Fitting an antibody Fv to a charged face of a DUF4625 protein

This site on a DUF4625 domain-containing protein from a Flavobacteriales bacterium posed a problem of mixed chemistry. Acidic loops bordered strands bearing arginines, carboxylates and a few hydrophobic side chains, so a group that suited one neighbour could repel the next. Every structure and binding change here was predicted by computer, not measured.

Target: MKKIVIIAFVASMLTACVDTSDLPQIDNLTILNDSIQKAPGAVFQFTVDFSDDNGLSQYRVRVEDDFPNARTQDAPWYFVEGYEINGLSVSESQVIELPYPDLEQGRYRLDVIVQDIDLGESSESQHFFIYE

Starting Fv: VH: EVQLVESGGGLVQPGGSLRLSCAASGFVFRKNAMHWVRQAPGKGLEWVASIKVYDGDTSYADSVKGRFTISADTSKNTAYLQMNSLRAEDTAVYYCARFLKIFLPGNSQGHYWGQGTLVTVSS VL: DIQMTQSPSSLSASVGDRVTITCRASQSVSIDLAWYQQKPGKAPKLLIYSATNLASGVPSRFSGSRSGTDFTLTISSLQPEDFATYYCQQYDSLPYTFGQGTKVEIK

Folding the sequences together gives this model.
């Protein structure tokens, strides 16, 4: 079956290479507002696109402080959630409420990890800021 | 069913060479990273080397750099550890392992270990 | 490479005791921290993944917690089968590294 594909090589044309990356892809990870004023009801929002050649299964979102010089806060923010996804291509959007009023201003990190049905994993990170 | 089976351990003289194999089954080998972790008699777990099978990227502990080479053969679903210039302190049980960040709900399939293979470096 | 500093290196305890073991990471590893139990002649057995999640089949007397880069394994009431060596492992960033181990011995 697959040997017919090899015989069908079009020797004279620049055929678009079929790039079958085995790992799931993370594209267009976008934080909608990467500098957020701390206020009652304030949210952190992002969008992201996932794709895989065999099928997606789940992803994990993590948000935590990333302060320089190991600065501590009295009530550290710690957010981790997992989500099931399906198919070869999916667009996801998340809205995460800030833990007002206990959250300090500073730099924070968003981590996104995606897994496909073959247990392949990929990750991507972005920073954002919270100010008073 | 995930299985990792190490082989190739044995007795070797200092300065000698040995090649360990880790035969993998039950998962898509080419999408994973594979790891060698060793444990000297009565001692703790020490990471030795890792390979990202999907892109060929490798890394090594300082204690083995330049002496050990990790590789993978996707046609055989097997990772290898070529150990050269062996020293007495390389005596250990060598485990191969696979580690994932995201676990399936309700199971521990993210982290798997083989049974280990003993390497003894002795005059 | 991320260093994992585990303490104590050993402890003696009696059945029924509460046992606490700590690991400190040299930098953030987020929640990607596992705890293992190992008995002589056996491969490590996963107890805790993602810092706090109990692995399948692990008794509820085991628990994990995180405070920044400090991680804790707690055995609330030690049982005879719990005398073993325990290891932490970070799996946030390659290479995935281990603490030095804690041997829990019968008093």
């Amino acid at each position: 079956m697959k040997k017919i594909v090899i015989i069908a090589f079009v020797a004279s044309m620049l055929t678009a290479c079929v790039d079958t990356s085995d790992l799931p892809q993370i594209d267009n990870l976008t934080i909608l507002n990467d500098s957020i004023q701390k206020a009652p009801g304030a949210v952190f929002q992002f969008t992201v696109d996932f794709s895989d050649d065999n099928g997606l299964s789940q992803y994990r979102v993590r948000v935590e402080d990333d302060f320089p010089n190991a600065r501590t806060q009295d009530a550290p923010w710690y957010f981790v959630e997992g989500y099931e996804i399906n198919g070869l291509s999916v667009s996801e959007s998340q809205v995460i409420e800030l833990p007002y009023p206990d959250l300090e201003q500073g730099r924070y990190r968003l981590d996104v990890i995606v897994q496909d049905i073959d247990l392949g994993e990929s990750s991507e990170s972005q920073h954002f800021f919270i100010y008073e | 069913e995930v299985q990792l089976v190490e082989s190739g351990g044995g007795l070797v003289q200092p300065g000698g060479s040995l090649r360990l194999s880790c035969a993998a089954s039950g998962f898509v080998f080419r999408k994973n990273a594979m790891h060698w972790v060793r444990q000297a008699p009565g001692k703790g777990l020490e990471w030795v080397a890792s390979i990202k099978v999907y892109d060929g990227d490798t890394s090594y502990a300082d204690s083995v750099k330049g002496r050990f080479t990790i590789s993978a053969d996707t046609s055989k679903n097997t990772a290898y550890l070529q150990m050269n210039s062996l020293r007495a302190e390389d005596t250990a049980v060598y485990y191969c392992a696979r580690f994932l960040k995201i676990f399936l709900p309700g199971n521990s399939q993210g982290h798997y270990w083989g049974q280990g293979t003993l390497v003894t470096v002795s005059s | 490479d991320i260093q994992m500093t585990q303490s104590p290196s050993s402890l003696s305890a009696s059945v029924g005791d509460r046992v606490t073991i700590t690991c400190r990471a040299s930098q953030s590893v987020s929640i990607d921290l596992a705890w293992y139990q190992q008995k002589p002649g056996k491969a490590p057995k996963l107890l805790i993944y993602s810092a706090t999640n109990l692995a399948s089949g692990v008794p509820s007397r085991f628990s994990g917690s995180r405070s920044g880069t400090d991680f804790t394994l707690t055995i609330s009431s030690l049982q005879p089968e719990d005398f073993a060596t325990y290891y932490c492992q970070q799996y946030d960033s390659l290479p995935y590294t281990f603490g030095q181990g804690t041997k829990v011995e019968i008093k």

Binder residues are marked HC (heavy chain) or LC (light chain), and unmarked residues are the target's. Numbering is sequential along each chain. Each round edited the reference, the best design so far.

Round 1. LC Asp92Tyr replaced a CDR-L3 residue that formed a salt bridge with Arg62. On a first pass, it seemed to help predicted binding and became the reference. The tyrosine hydrogen-bonded to Arg109 and Asp111, and LC Ser28 also engaged Arg109. A long side chain whose hydroxyl both donates and accepts probably suited this oppositely charged pair.

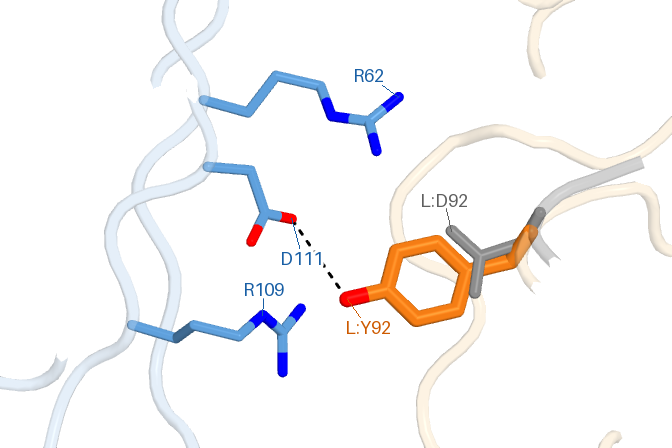
LC Asp92Tyr near Arg62, Arg109 and Asp111, with the old side chain gray, the new one orange and target residues blue. Dashes in these pictures mark polar contacts in a single prediction; a bond that most other predictions lack is treated as absent in the text.

Round 2. HC Leu100Asp/LC Ser30Thr changed a leucine resting against Leu119 and Glu121 and a serine hydrogen-bonded to Arg62. Introducing the pair sharply lowered predicted affinity. No reliable binding arrangement emerged. Placing a carboxylate beside Glu121 was a plausible cause, but the edits were not separated.

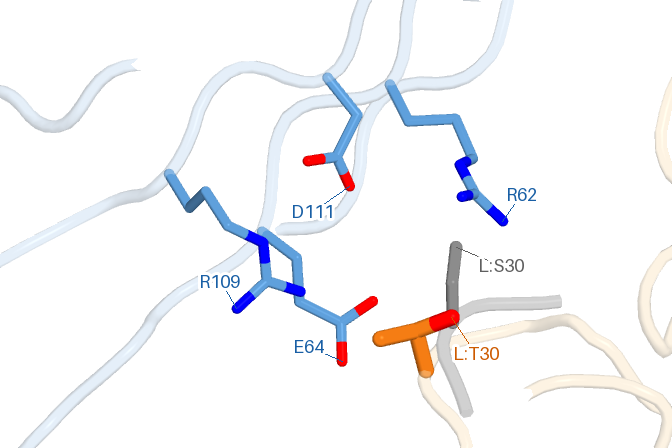
LC Ser30Thr with Arg62, Glu64, Arg109 and Asp111.

Round 3. HC Leu104Asn altered a CDR-H3 contact with Leu119. Computed affinity increased, and the edit was kept. The asparagine only grazed Leu119, but HC Lys31 gained a salt bridge to Asp52, and HC Lys101 no longer sat close to the like charge of Arg62. The benefit may have come from the interface resettling.

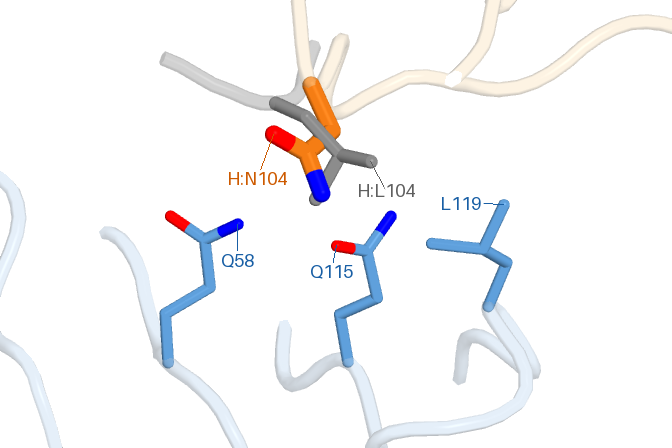
HC Leu104Asn with Gln58, Gln115 and Leu119.

Round 4. LC Tyr92Asp put the original residue back in place of the tyrosine bonded to Arg109 and Asp111. With it applied, predicted binding went down. The salt bridge to Arg62 returned, and LC Asp32 gained one to Arg60, but these apparently did not repay the lost hydrogen bonds.

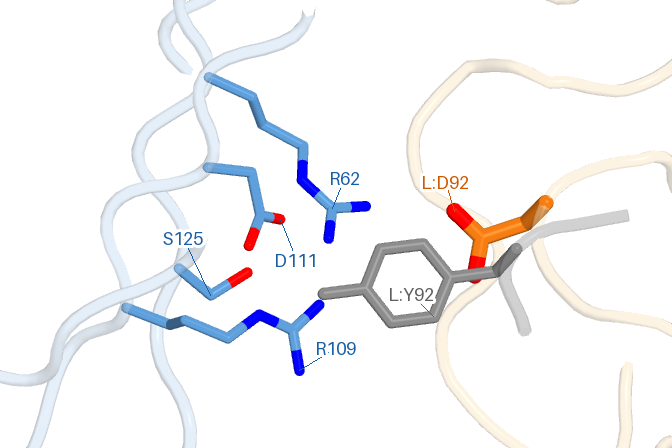
LC Tyr92Asp with Arg62, Arg109, Asp111 and Ser125.

Round 5. HC Lys31Tyr replaced a CDR-H1 lysine that bonded to the Asp22 backbone and paired with Asp52, Asp53, Asp116 and Asp118. It seemed to hurt modelled binding badly. The tyrosine merely leaned on Asp118, probably leaving the acidic cluster without a countercharge.

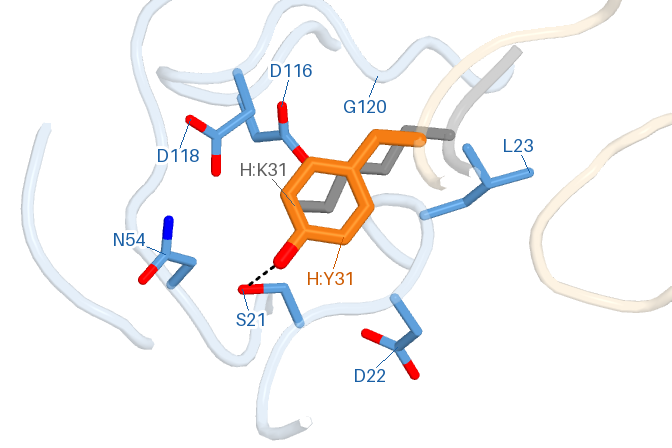
HC Lys31Tyr with Asp22, Asn54, Asp116 and Asp118.

Round 6. LC Tyr92Val exchanged the ring that reached Arg109 and Asp111 for a small branched side chain. Introducing it lowered predicted affinity. Valine made no lasting contact, and LC Ser28 lost its bond to Arg109, suggesting that hydrophobicity could not substitute for reach and a polar tip.

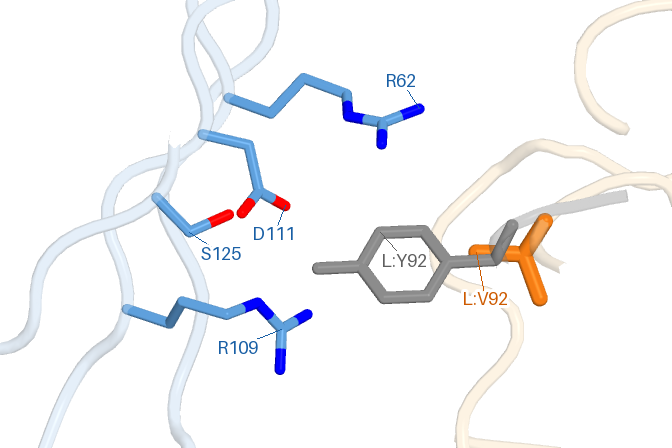
LC Tyr92Val with Arg62, Arg109, Asp111 and Ser125.

Round 7. HC Tyr54Arg changed a CDR-H2 ring lying against Leu23. Computed affinity decreased relative to the reference, even though the arginine paired with Asp22 and bonded to the Asp19 backbone. Aromatic packing may have been worth more than another charge on Asp22, which HC Arg30 already engaged.

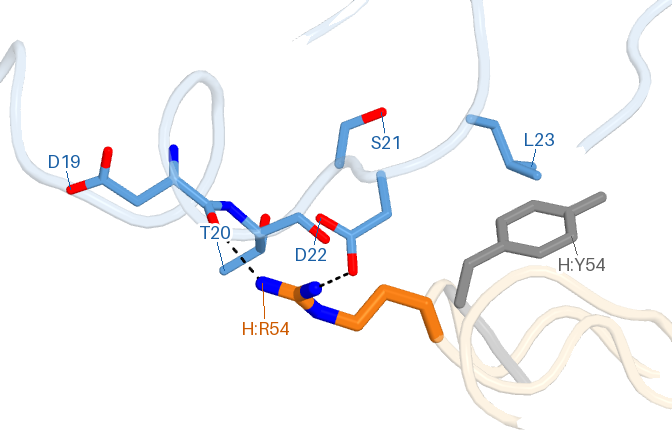
HC Tyr54Arg with Asp19, Asp22 and Leu23.

Round 8. LC Ser30Tyr/Tyr92His replaced the hydrogen-bond partners of Arg62 and of the Arg109–Asp111 pair, respectively. Predicted binding went down steeply. LC Tyr30 lay across Arg62, Glu64, Arg109 and Asp111 and bonded to Arg109, while LC His92 hardly reached the target. Moving the tyrosine evidently did not preserve its benefit, though either edit could have contributed.

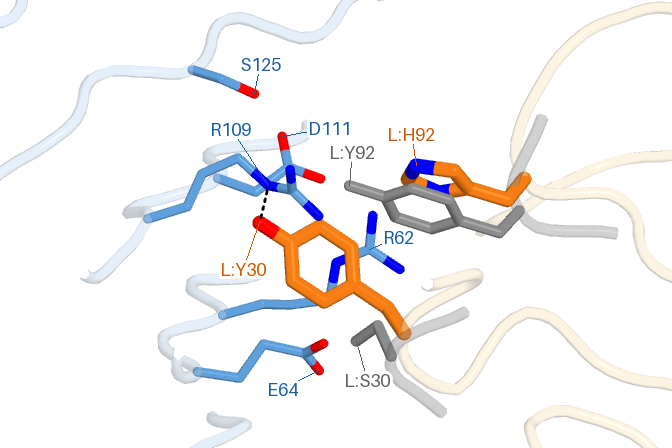
LC Ser30Tyr/Tyr92His with Arg62, Glu64, Arg109 and Asp111.

Round 9. HC Tyr54Phe/Leu100Ile altered the ring on Leu23 and the leucine on Leu119 and Glu121. The pair seemed to help predicted binding, and both edits were carried forward. HC Phe54 settled against Thr20, Ser21 and Asp22, while HC Ile100 retained Glu121. HC Gln109 picked up Leu119, and LC Tyr92 added a bond to Ser125, although HC Lys31 lost its salt bridge to Asp118. Better shape matching was plausible, but neither edit could be credited alone.

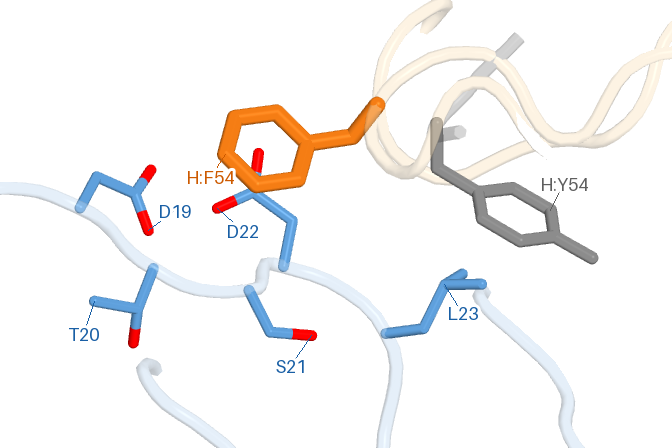
HC Tyr54Phe with Thr20, Ser21, Asp22 and Leu23.

Round 10. HC Arg30Ile removed a side chain that packed against Asp22 and formed a salt bridge with it. Introducing it greatly lowered modelled affinity. The isoleucine only brushed Ser21, the Fv shifted, and LC Ser28 and LC Ser30 lost their bonds to Arg109 and Arg62. The salt bridge had probably helped to orient the whole binder.

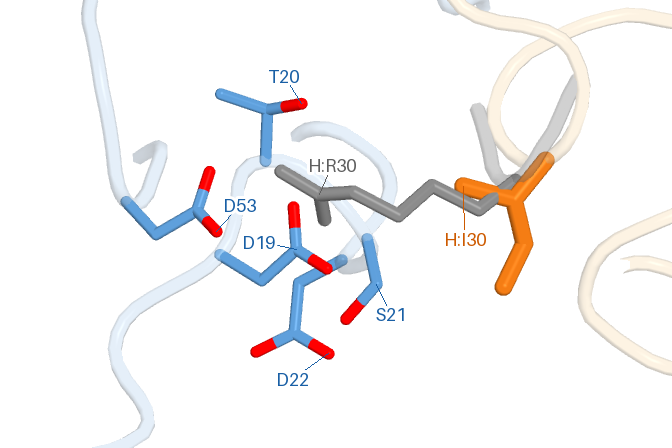
HC Arg30Ile with Ser21, Asp22 and Asp53.

Round 11. HC Lys101Arg changed a residue that held Glu121 through a backbone hydrogen bond. Predicted affinity decreased. The arginine kept that bond and reached Ile113 and Ser123, but came close to Arg62, while LC Tyr92 lost its bond to Ser125. Charge repulsion likely outweighed the added contacts.

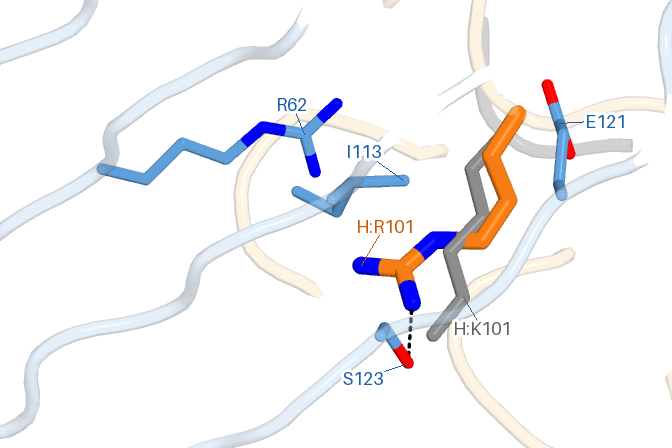
HC Lys101Arg with Arg62, Ile113, Glu121 and Ser123.

Round 12. HC Ile100Met replaced the side chain resting on Glu121. Computed binding stayed about flat, and the reference kept isoleucine. Methionine only skimmed Gln115, Leu119 and Glu121, but HC Ile102 now packed against Glu121, perhaps compensating.

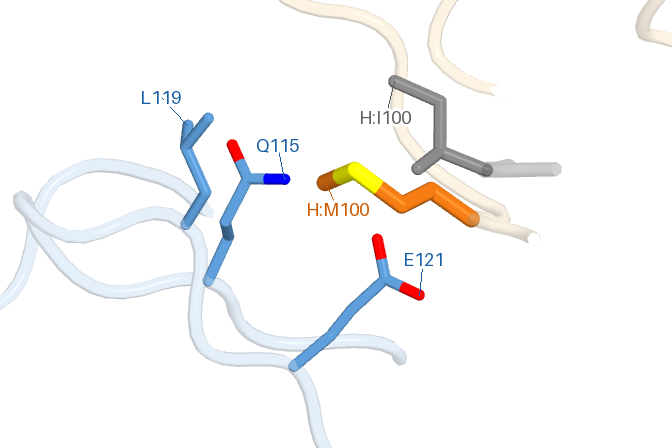
HC Ile100Met with Gln115, Leu119 and Glu121.

Round 13. LC Asp32Gln/Tyr92Arg replaced the salt-bridge partner of Arg62 and the tyrosine bonded to Arg109, Asp111 and Ser125. The pair seemed to hurt predicted binding severely. With no dependable placement of the Fv, new contacts could not be read. Together the edits made the binder more positive opposite the target's arginines, a likely source of repulsion.

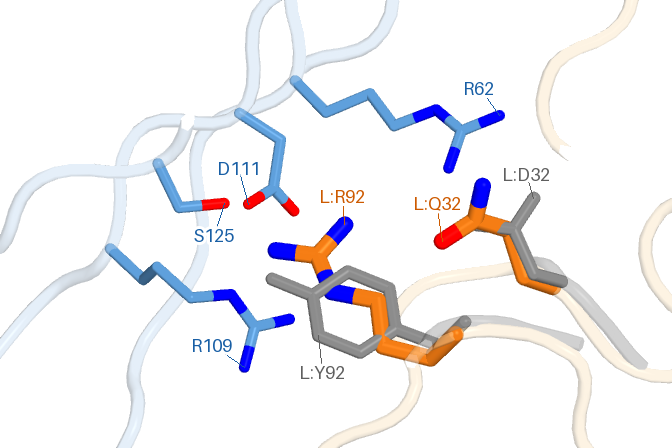
LC Asp32Gln/Tyr92Arg, laid onto the earlier design's pose, with Arg62, Arg109, Asp111 and Ser125.

Round 14. LC Tyr92His, this time alone, put a smaller ring in place of the one bonded to Arg109, Asp111 and Ser125. Introducing it lowered predicted affinity. Histidine made only glancing contact with Arg62 and Asp111. Although polar and aromatic, it was probably too short, like aspartate and valine.

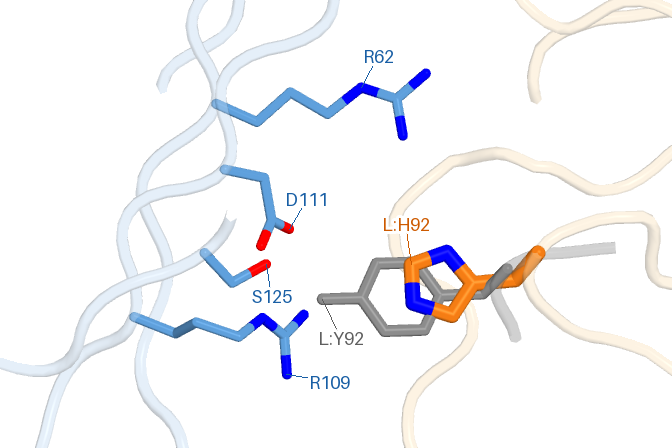
LC Tyr92His with Arg62, Arg109, Asp111 and Ser125.

Round 15. HC Lys31Arg changed the lysine paired with Asp52, Asp53 and Asp116 and hydrogen-bonded to Asn54 and the Asp22 backbone. Computed affinity decreased. Arginine kept those salt bridges and added Asp118, but lost the Asn54 bond, and HC Arg30 stopped packing against Asp22. The contacts did not clearly explain the result, though lysine's compact tip may have fitted better.

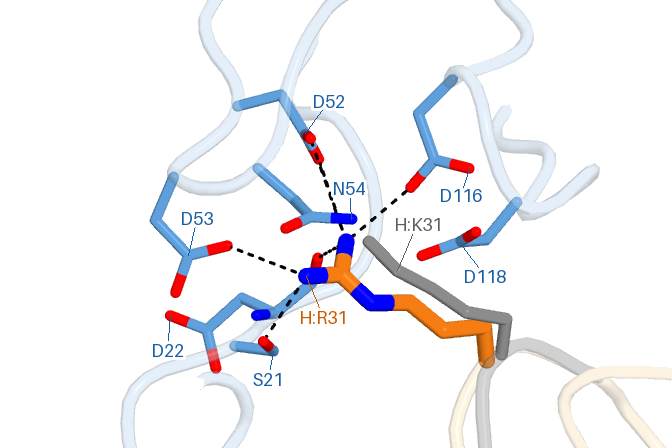
HC Lys31Arg, with the old binder laid onto the new pose, among Asp22, Asp52, Asp53, Asn54, Asp116 and Asp118.

Round 16. HC Asp55Tyr/LC Ser28Ala changed an aspartate at the fringe of Ser21 and Leu23 and a serine bonded to Glu64 and Arg109. Predicted binding went down. HC Tyr55 gained packing against Leu23 and a bond to Gln25, but LC Ala28 could not keep the serine's bonds, and LC Tyr92 let go of Ser125. The light-chain losses may have dominated, although neither edit was tried alone.

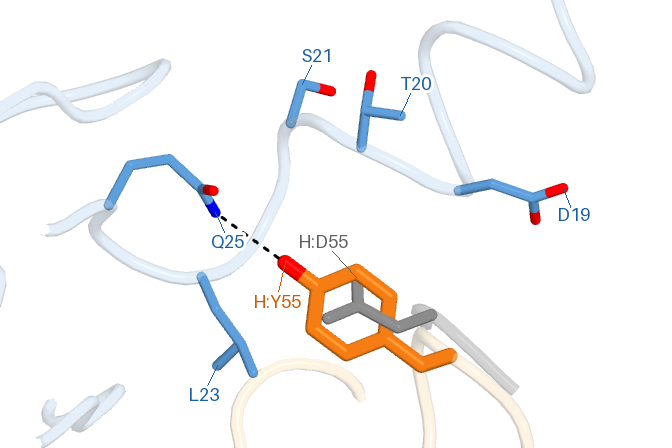
HC Asp55Tyr with Ser21, Leu23 and Gln25.

Round 17. HC Ile102Asp replaced a CDR-H3 residue nestled among Gln58, Arg60, Ile113 and Gln115, with backbone bonds to Gln115 and Glu121. It seemed to hurt predicted binding greatly. Aspartate scarcely met Gln58 or Arg60, and HC Arg30 lost its salt bridge to Asp22. Despite the nearby arginine, this spot apparently needed nonpolar bulk.

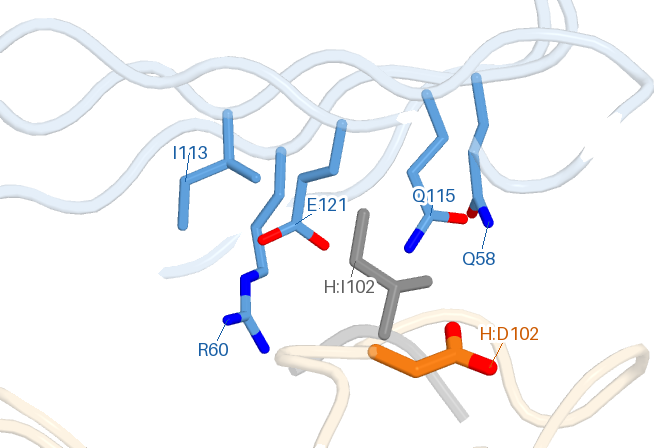
HC Ile102Asp with Gln58, Arg60, Ile113, Gln115 and Glu121.

The best design was the round 9 reference, carrying HC Tyr54Phe/Leu100Ile/Leu104Asn and LC Asp92Tyr. It was predicted to bind far better than the starting Fv, through a confidently modelled interface in which HC Asn104 also hydrogen-bonded to Gln58.

Final Fv: VH: EVQLVESGGGLVQPGGSLRLSCAASGFVFRKNAMHWVRQAPGKGLEWVASIKVFDGDTSYADSVKGRFTISADTSKNTAYLQMNSLRAEDTAVYYCARFIKIFNPGNSQGHYWGQGTLVTVSS VL: DIQMTQSPSSLSASVGDRVTITCRASQSVSIDLAWYQQKPGKAPKLLIYSATNLASGVPSRFSGSRSGTDFTLTISSLQPEDFATYYCQQYYSLPYTFGQGTKVEIK

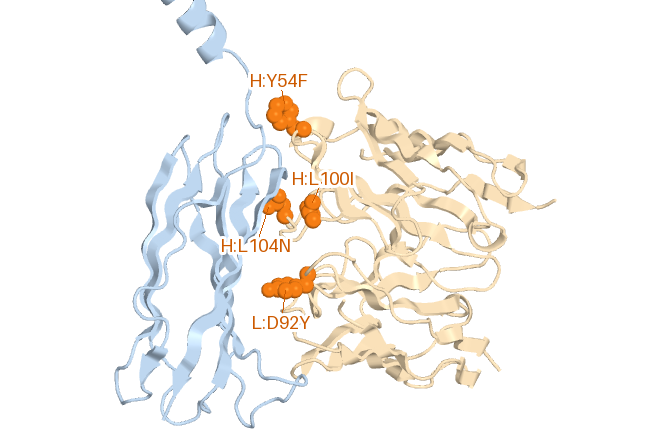
The whole final complex, with the target pale blue, the binder pale orange and side chains that differ from the start as orange spheres.

Overall, the predictions favored three anchors. The acidic loops called for positive charge, from HC Arg30 at Asp22 and specifically a lysine at HC 31 among the aspartates. The patch around Ile113 called for the nonpolar bulk of HC Ile102. The Arg109–Asp111 pair called for the reach and hydroxyl of LC Tyr92.

Around these, the predictions preferred an aromatic ring at HC 54, isoleucine or methionine at HC 100, and asparagine over leucine at HC 104. They also supported keeping LC Ser28, LC Ser30 and LC Asp32 opposite Arg62, Glu64 and Arg109, though these were changed only in paired edits. They disfavored shortening LC 92, removing either CDR-H1 positive charge, putting a carboxylate at HC 102, and bringing a larger cation toward Arg62. An extra salt bridge was no guarantee of better predicted binding when it cost packing or well-placed hydrogen bonds.